Designing an antibody Fv against a heavy-metal-associated domain

The target is a heavy-metal-associated domain-containing protein from Bacteroidota.

Target sequence: MRSVKKSATMAIAIVTFLAFTAFTNYKTETVKIQTSAVCGSCESTLKTALSKVDGIKSVSLNVDNAVLTVKYDSKQADTDKIRKAISLAGYDADDVKADPTAYENLHSCCKKDAVH

Starting Fv, numbered sequentially along each chain: VH: QVQLTESGPGLVAPSQSLSITCTVSGFSLTSVDIHWVRQPPGKGLEWLVVITWRGTPFYNSALKSRLSISKDNSKSQVFLKMNSLQTDDTAMYYCARLDADNYWGQGTTLTVSS VL: DIELTQSPATLSVTPGDSVSLSCRASQSIGEHLHWYQQKSHESPRLLIKYAKKLESGIPSRFSGSGSGTDFTLSINSVETEDFGMYFCQQDYRYPSTFGGGTKLEIK

Modelled complex:
């Protein structure tokens, strides 16, 4: 009887604690950003640029459609910072235009008029 | 040798639709964004819409419900449509490249009058 | 949308004067601000790109300054050919926007 009551009380406390910690903790967010990337080497450039932004968890480029998938800690980063970092790497990021100096410094295979 | 040329109806009745074409040469539509800008007589420039090199449109927020844009990369043509014309849509309409290389068409006049 | 506010609306000057035209953005646009000149019955002509870079073929009496939200076009010793309309434009993000313009006219 006492053993079963202690087990039930501990189980209820564990469940409420886990729900509370999951609800009150920060969460990893995912954003998909349309970029001007045109080749596979663009992923390395974008990964390097985003590695300098605090809170970035993962970066993946779909070369076929130029969509960048970014997982990030919403307490440290936001989508505006991510789009700005992509722009400063020389790529368009949705409605944010590439920084022109960074774009000009891209390898020719990474520019919009490149042949693939 | 870069050239943009607008072609439109000139005169249209109120409530009708505008259809204008920008024909480009000297570059490929697959590598540049093309913009539409208008200017009412004696007034400033109003940016209307862009179609990106990938074909994604972005619209002036106040006009979004009346505008559409498309392009045919193989014909080197960009198509602008504006519905429900009013007399205050009377303007010069330009297509342009507004990237690091800046080129404007000479414009086409639209008059909206009954 | 990012609003651009140009001032003054009209600027009356004598040839030889030096002038400054203001453009203010409603939010930071970095250096993604461009200046155009437009004379009667002509398409706009790019003068300054990216806040400070003089376009090829534009006289050196034109210069641009600023970043973020506050931008200035300066004309050192205005010439008679400089009278007309001046517009700023941002392309930091779409929708792109133009300022309302400044008319530079002879006094």
């Amino acid at each position: 009887m006492r053993s079963v009551k202690k087990s039930a009380t501990m189980a209820i406390a564990i469940v409420t604690f886990l729900a509370f910690t999951a609800f009150t903790n920060y969460k990893t967010e995912t954003v998909k950003i349309q970029t001007s990337a045109v080749c596979g080497s663009c992923e390395s450039t974008l990964k390097t640029a985003l590695s300098k932004v605090d809170g970035i968890k993962s970066v993946s480029l779909n070369v076929d459609n130029a969509v960048l998938t970014v997982k990030y800690d919403s307490k440290q980063a936001d989508t505006d910072k991510i789009r700005k970092a992509i722009s400063l790497a020389g790529y368009d990021a949705d409605d944010v235009k590439a920084d022109p100096t960074a774009y000009e410094n891209l390898h020719s295979c990474c520019k919009k008029d490149a042949v693939h | 040798q870069v050239q943009l040329t607008e072609s439109g109806p000139g005169l249209v009745a109120p409530s009708q639709s505008l259809s204008i074409t920008c024909t480009v040469s000297g570059f490929s539509l697959t590598s540049v964004d093309i913009h539409w800008v208008r200017q009412p007589p004696g007034k400033g420039l109003e940016w209307l819409v862009v179609i990106t090199w990938r074909g994604t449109p972005f619209y002036n927020s106040a006009l979004k419900s009346r505008l559409s844009i498309s392009k045919d990369n193989s014909k080197s043509q960009v198509f602008l449509k504006m519905n429900s014309l009013q007399t205050d849509d009377t303007a010069m309409y330009y297509c342009a490249r507004l990237d690091a290389d800046n080129y404007w068409g000479q414009g086409t006049t639209l008059t909206v009058s009954s | 949308d990012i609003e651009l506010t140009q001032s003054p609306a009209t600027l009356s000057v004598t040839p030889g004067d030096s002038v400054s035209l203001s453009c203010r953005a409603s939010q930071s646009i970095g250096e993604h601000l461009h200046w155009y000149q437009q004379k009667s019955h002509e398409s706009p002509r790019l003068l300054i790109k990216y806040a400070k870079k003089l376009e090829s073929g534009i006289p050196s009496r034109f210069s641009g300054s600023g970043s973020g939200t506050d931008f200035t076009l300066s004309i050192n010793s205005v010439e008679t050919e400089d009278f007309g309309m001046y517009f700023c434009q941002q392309d930091y993000r779409y929708p792109s926007t133009f300022g309302g313009g400044t008319k530079l006219e002879i006094k």

All structures and binding outcomes here are computed, not measured.

Is VL H32M predicted to outperform the starting design? Yes, and it becomes the incumbent, the design that further changes build on. In CDR-L1, the histidine only grazes target K97 through P100, whereas methionine rests against P100. A flexible nonpolar side chain probably suits the proline ring better.

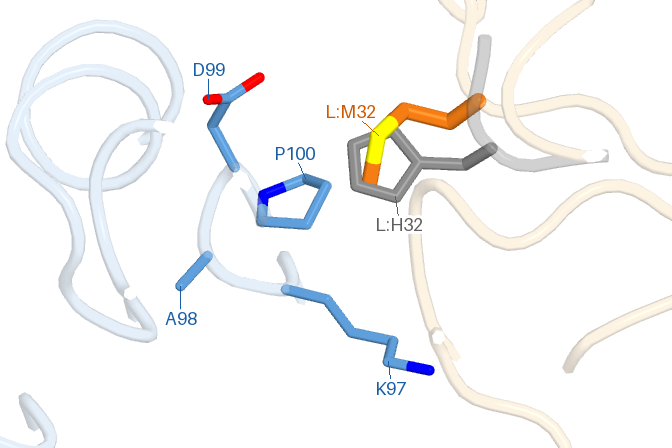
VL H32M, with the old side chain gray, the new one orange, and target K97, A98, D99 and P100 blue. The close-ups each come from a single predicted structure, whose polar contacts are dashed; some don't hold up in repeat predictions, and the text doesn't count them.

True or false: VH D99N/VL Y94H would beat the incumbent? False; it is predicted to underperform and is dropped. In CDR-H3, asparagine reduces a salt bridge with target K97 to a hydrogen bond. In CDR-L3, histidine keeps the backbone bond to target D95 but loses tyrosine's hydrogen bond to K97. Either change could loosen the hold on that lysine.

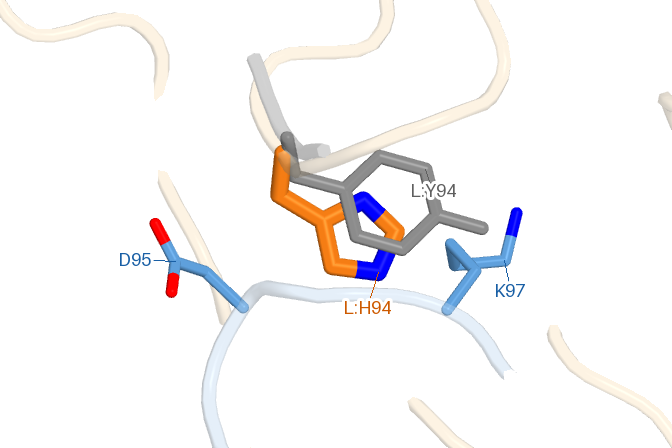
VL Y94H beside target D95 and K97.

Is predicted binding stronger or weaker with VL Y94R? Weaker, so tyrosine stays. Arginine gains a salt bridge with target D92 and a hydrogen bond to the target D94 backbone. However, it replaces the hydrogen bond to target K97 with a nearby like charge, which may outweigh those gains.

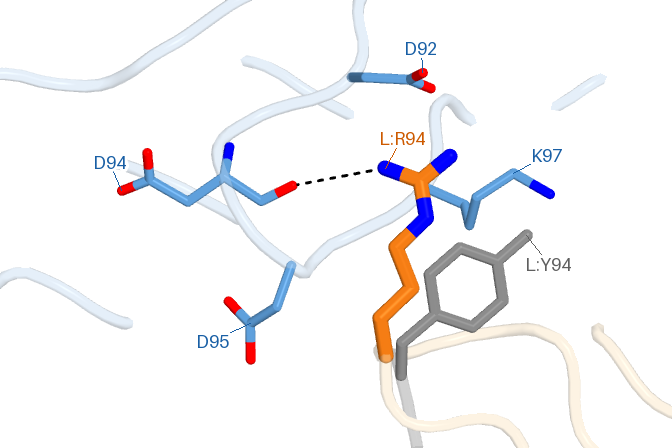
VL Y94R among target D92, D94, D95 and K97.

Is VH T30S a predicted gain, a loss or neutral? Neutral, and it is not kept. Both side chains at this CDR-H1 position merely brush target K112, so the missing methyl group seems to matter little.

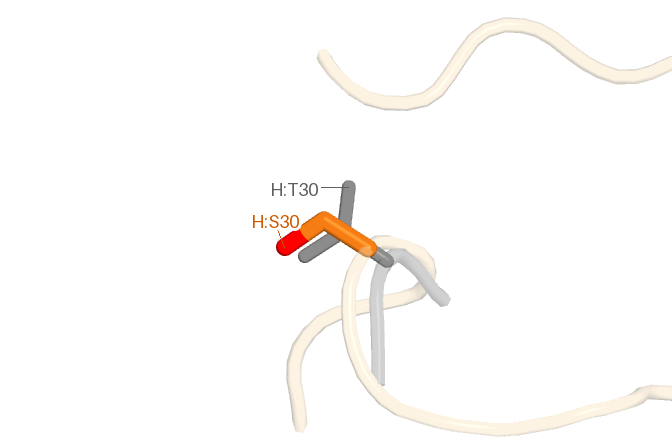
VH T30S, with no target residue near enough to draw.

Does VH W53F/VL K52N strengthen modelled binding? It does, and both changes carry forward. In CDR-H2, the smaller aromatic ring still lies against target S36 and K112, though here it loses V38. VL position 52, in CDR-L2, makes no lasting contact either way, and VH D33 now sits near the like charge of target D92. These contacts do not explain the gain.

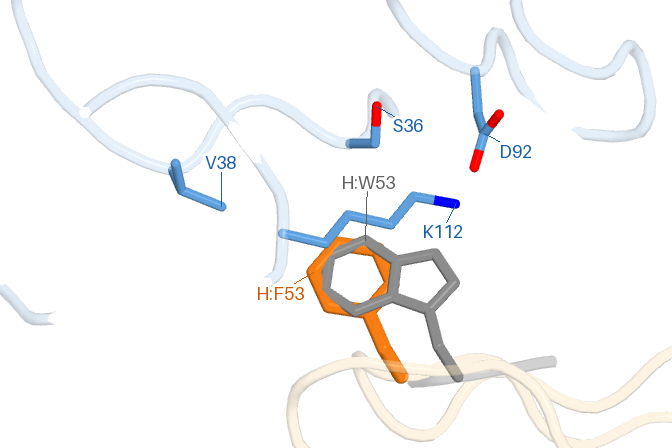
VH W53F with target S36, V38, D92 and K112.

Is VL Y50L/R93T expected to outperform the incumbent? No, it does far worse and is discarded. Leucine in CDR-L2 still meets target P100. Threonine in CDR-L3 bonds to the target D95 backbone but gives up arginine's salt bridge to D95 and its packing against D95 and V96. VL Y94 also loses its hydrogen bond to target K97. The disturbed CDR-L3 is a plausible cause, though neither change is tested alone.

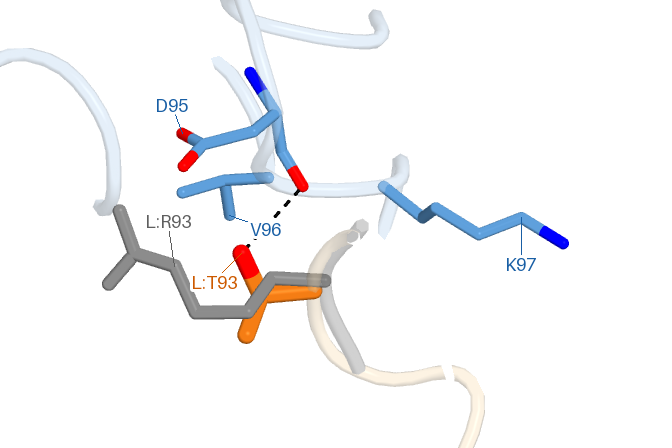
VL R93T beside target D95, V96 and K97.

True or false: VL M32D would beat the incumbent? False; predicted binding is far weaker, and methionine remains. Aspartate hardly reaches target P100. A short, charged side chain appears to be a poor partner for this nonpolar ring.

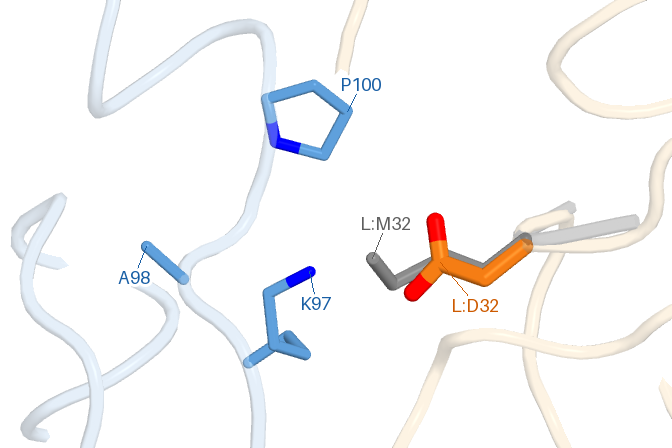
VL M32D near target K97, A98 and P100.

Which word fits the computed binding of VL Y94K, stronger or weaker? Much weaker, so it is rejected. Lysine keeps the backbone bond to target D95, but both the packing and the hydrogen bond with target K97 vanish, and the Fv shifts on the target. As with arginine, a positive charge seems ill suited beside that lysine.

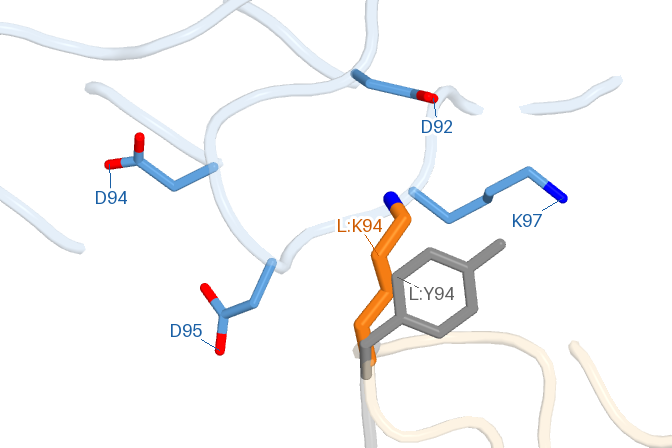
VL Y94K with target D92, D94, D95 and K97.

Does VH S31A/VL Y94R count as a gain, a loss or neutral? A predicted loss, and neither change is kept. Alanine in CDR-H1 touches target D113 as serine does. Arginine again pairs with target D92, but lies near the positive charges of target K97 and K112. Since VL Y94R also loses alone, it is the likelier cause.

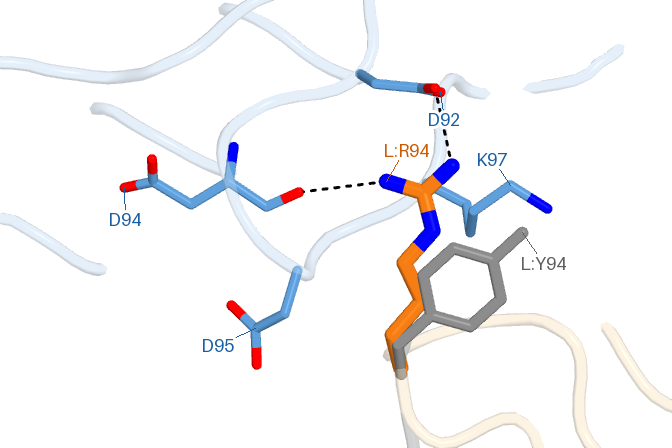
VL Y94R in the double mutant, with target D92, D94, D95 and K97.

Does VH T56I/VL G30D strengthen predicted binding? Yes, and this mutant becomes the incumbent. Neither original residue holds a steady contact. Now isoleucine in CDR-H2 leans on target Q34, and aspartate in CDR-L1 forms a salt bridge with target K84. VL Y92 stops packing against target V96, but the wider interface may more than compensate. The credit cannot be divided between the changes.

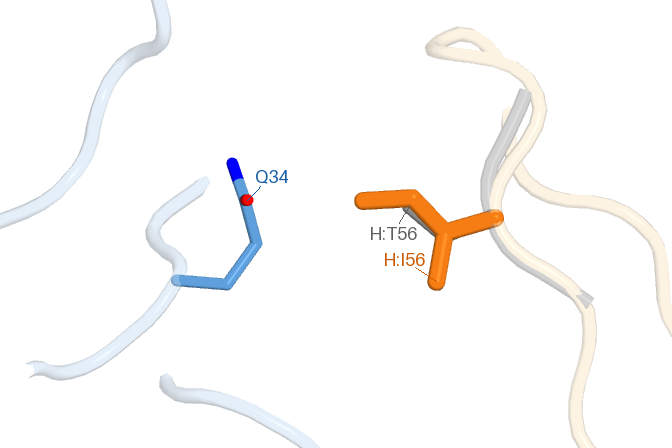
VH T56I beside target Q34.

Is VH F58Y/VL D30P predicted to outperform the incumbent? No, they are on par, and the incumbent stands. Tyrosine in CDR-H2 keeps the ring against target D94 and D95 and adds a hydrogen bond to the D94 backbone. Proline forfeits the salt bridge with target K84, while VL R93 gains one with target D80 but nears target R83. The gains and losses may cancel.

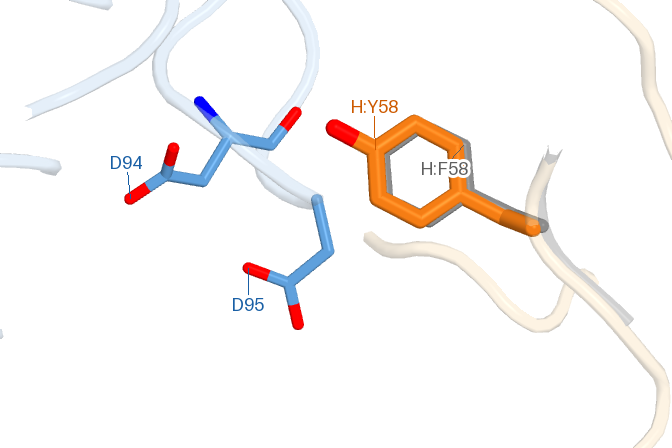
VH F58Y beside target D94 and D95.

True or false: VH F53L/VL R93P would beat the incumbent? False; it is predicted to do far worse and is dropped. No reliable bound structure emerges, so the new contacts are unknown. The mutant removes the ring lying against target S36, V38 and K112 and the arginine paired with target D95. Proline might also distort CDR-L3.

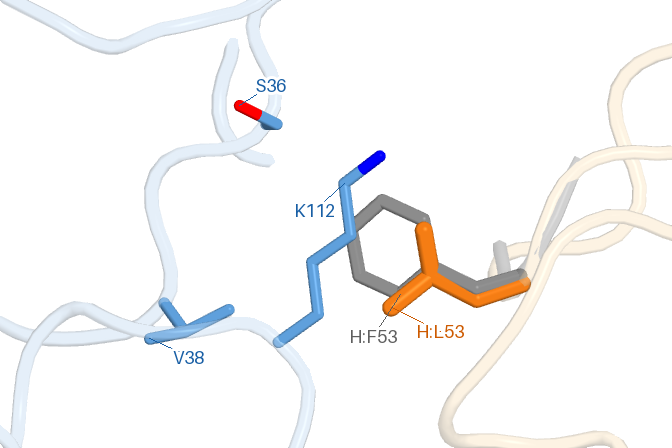
VH F53L laid onto the earlier design's pose, with target S36, V38 and K112.

Is modelled binding stronger or weaker with VH F53M/VL Y92K? Weaker, so neither change stays. Methionine retains target K112 but lets go of S36 and V38. Lysine in CDR-L3 keeps the backbone bond with target K97 but loses tyrosine's hydrogen bond to target K84, a fellow positive residue. Either loss could contribute.

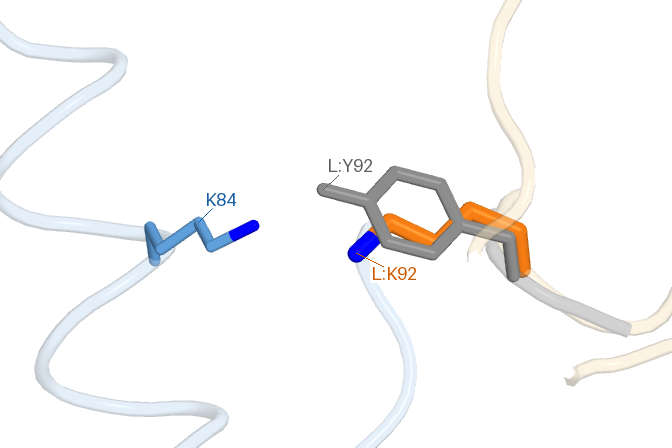
VL Y92K near target K84.

Is VH F53R/VL D91L a gain, a loss or neutral? A large predicted loss, and it is set aside. Arginine abandons the ring's contacts with target S36, V38 and K112 and only skims target D113, against which VH S31 no longer packs. VL position 91, in CDR-L3, just grazes target K97 either way, although removing a negative charge near that lysine could also hurt.

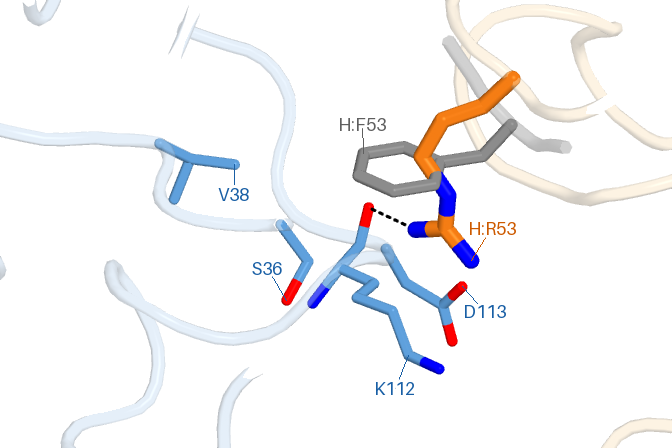
VH F53R with target S36, V38, K112 and D113.

Does VL Y92E strengthen computed binding? No, it weakens it, and tyrosine stays. Glutamate preserves the backbone bond with target K97, but loses the hydrogen bond to target K84 and forms no salt bridge in its place. VL R93 also stops packing against target D95. An opposite charge alone is apparently not enough to engage K84.

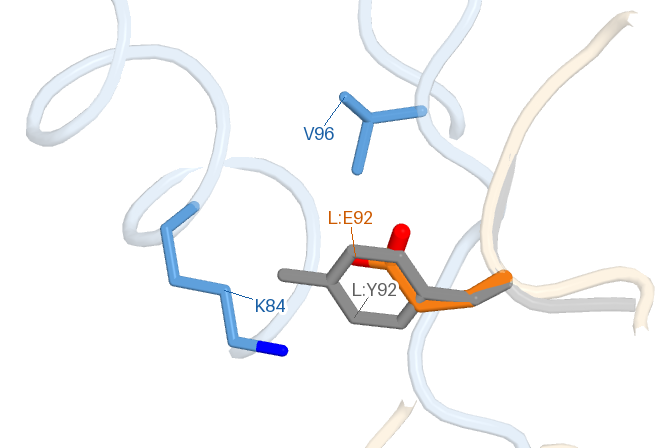
VL Y92E with target K84 and V96.

Is VH L98G/VL Y92Q expected to outperform the incumbent? No, they are about level, and it is not adopted. VH position 98, in CDR-H3, has no stable contact before or after. Glutamine keeps the backbone bond with target K97 and loses the bond to target K84. New salt bridges, from VH D33 to target K112 and VH D99 to target K97, may offset that loss.

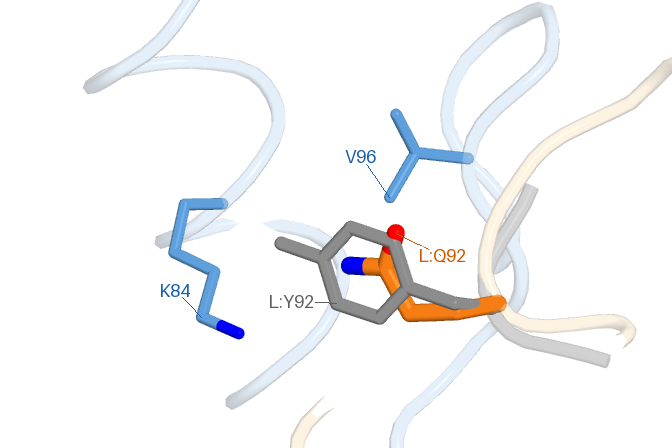
VL Y92Q with target K84 and V96.

The best design overall carries VH W53F/T56I and VL G30D/H32M/K52N. It is predicted to bind far better than the start, with a confidently modelled interface.

Final sequence: VH: QVQLTESGPGLVAPSQSLSITCTVSGFSLTSVDIHWVRQPPGKGLEWLVVITFRGIPFYNSALKSRLSISKDNSKSQVFLKMNSLQTDDTAMYYCARLDADNYWGQGTTLTVSS VL: DIELTQSPATLSVTPGDSVSLSCRASQSIDEMLHWYQQKSHESPRLLIKYANKLESGIPSRFSGSGSGTDFTLSINSVETEDFGMYFCQQDYRYPSTFGGGTKLEIK

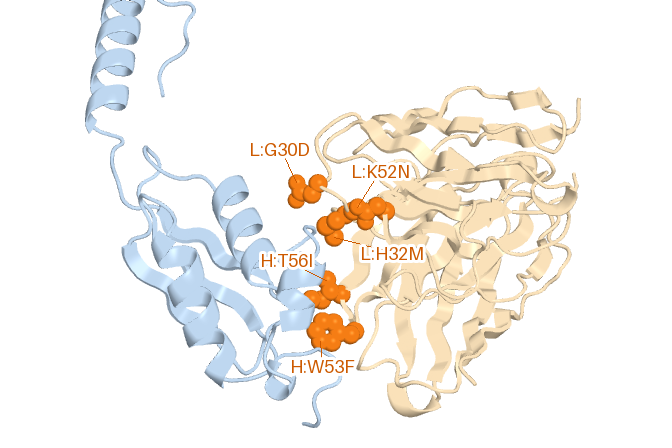
The final complex, with the target pale blue, the binder pale orange and side chains that differ from the start as orange spheres.

What does this target want from a binder? The predictions favor a CDR-L3 that bonds backbone to backbone with target D95 and K97. Along it, VL Y94 holds target K97, VL R93 pairs with target D95, and VL Y92 reaches target K84, although glutamine at VL 92 ties in one double mutant. Target P100 favors nonpolar packing, most clearly from VL M32, with VL Y50 alongside.

The predictions also favor an aromatic ring at VH 53 against target S36, V38 and K112, a nonpolar VH I56 at target Q34, and an acidic VL D30 at target K84, though all three rest on paired changes. Either phenylalanine or tyrosine appears to serve at VH 58. The clearest things to avoid are a positive charge at VL 94, aspartate at VL 32 and glutamate at VL 92. Every mutant that gives up VL R93 or the ring at VH 53 is also predicted to fare worse.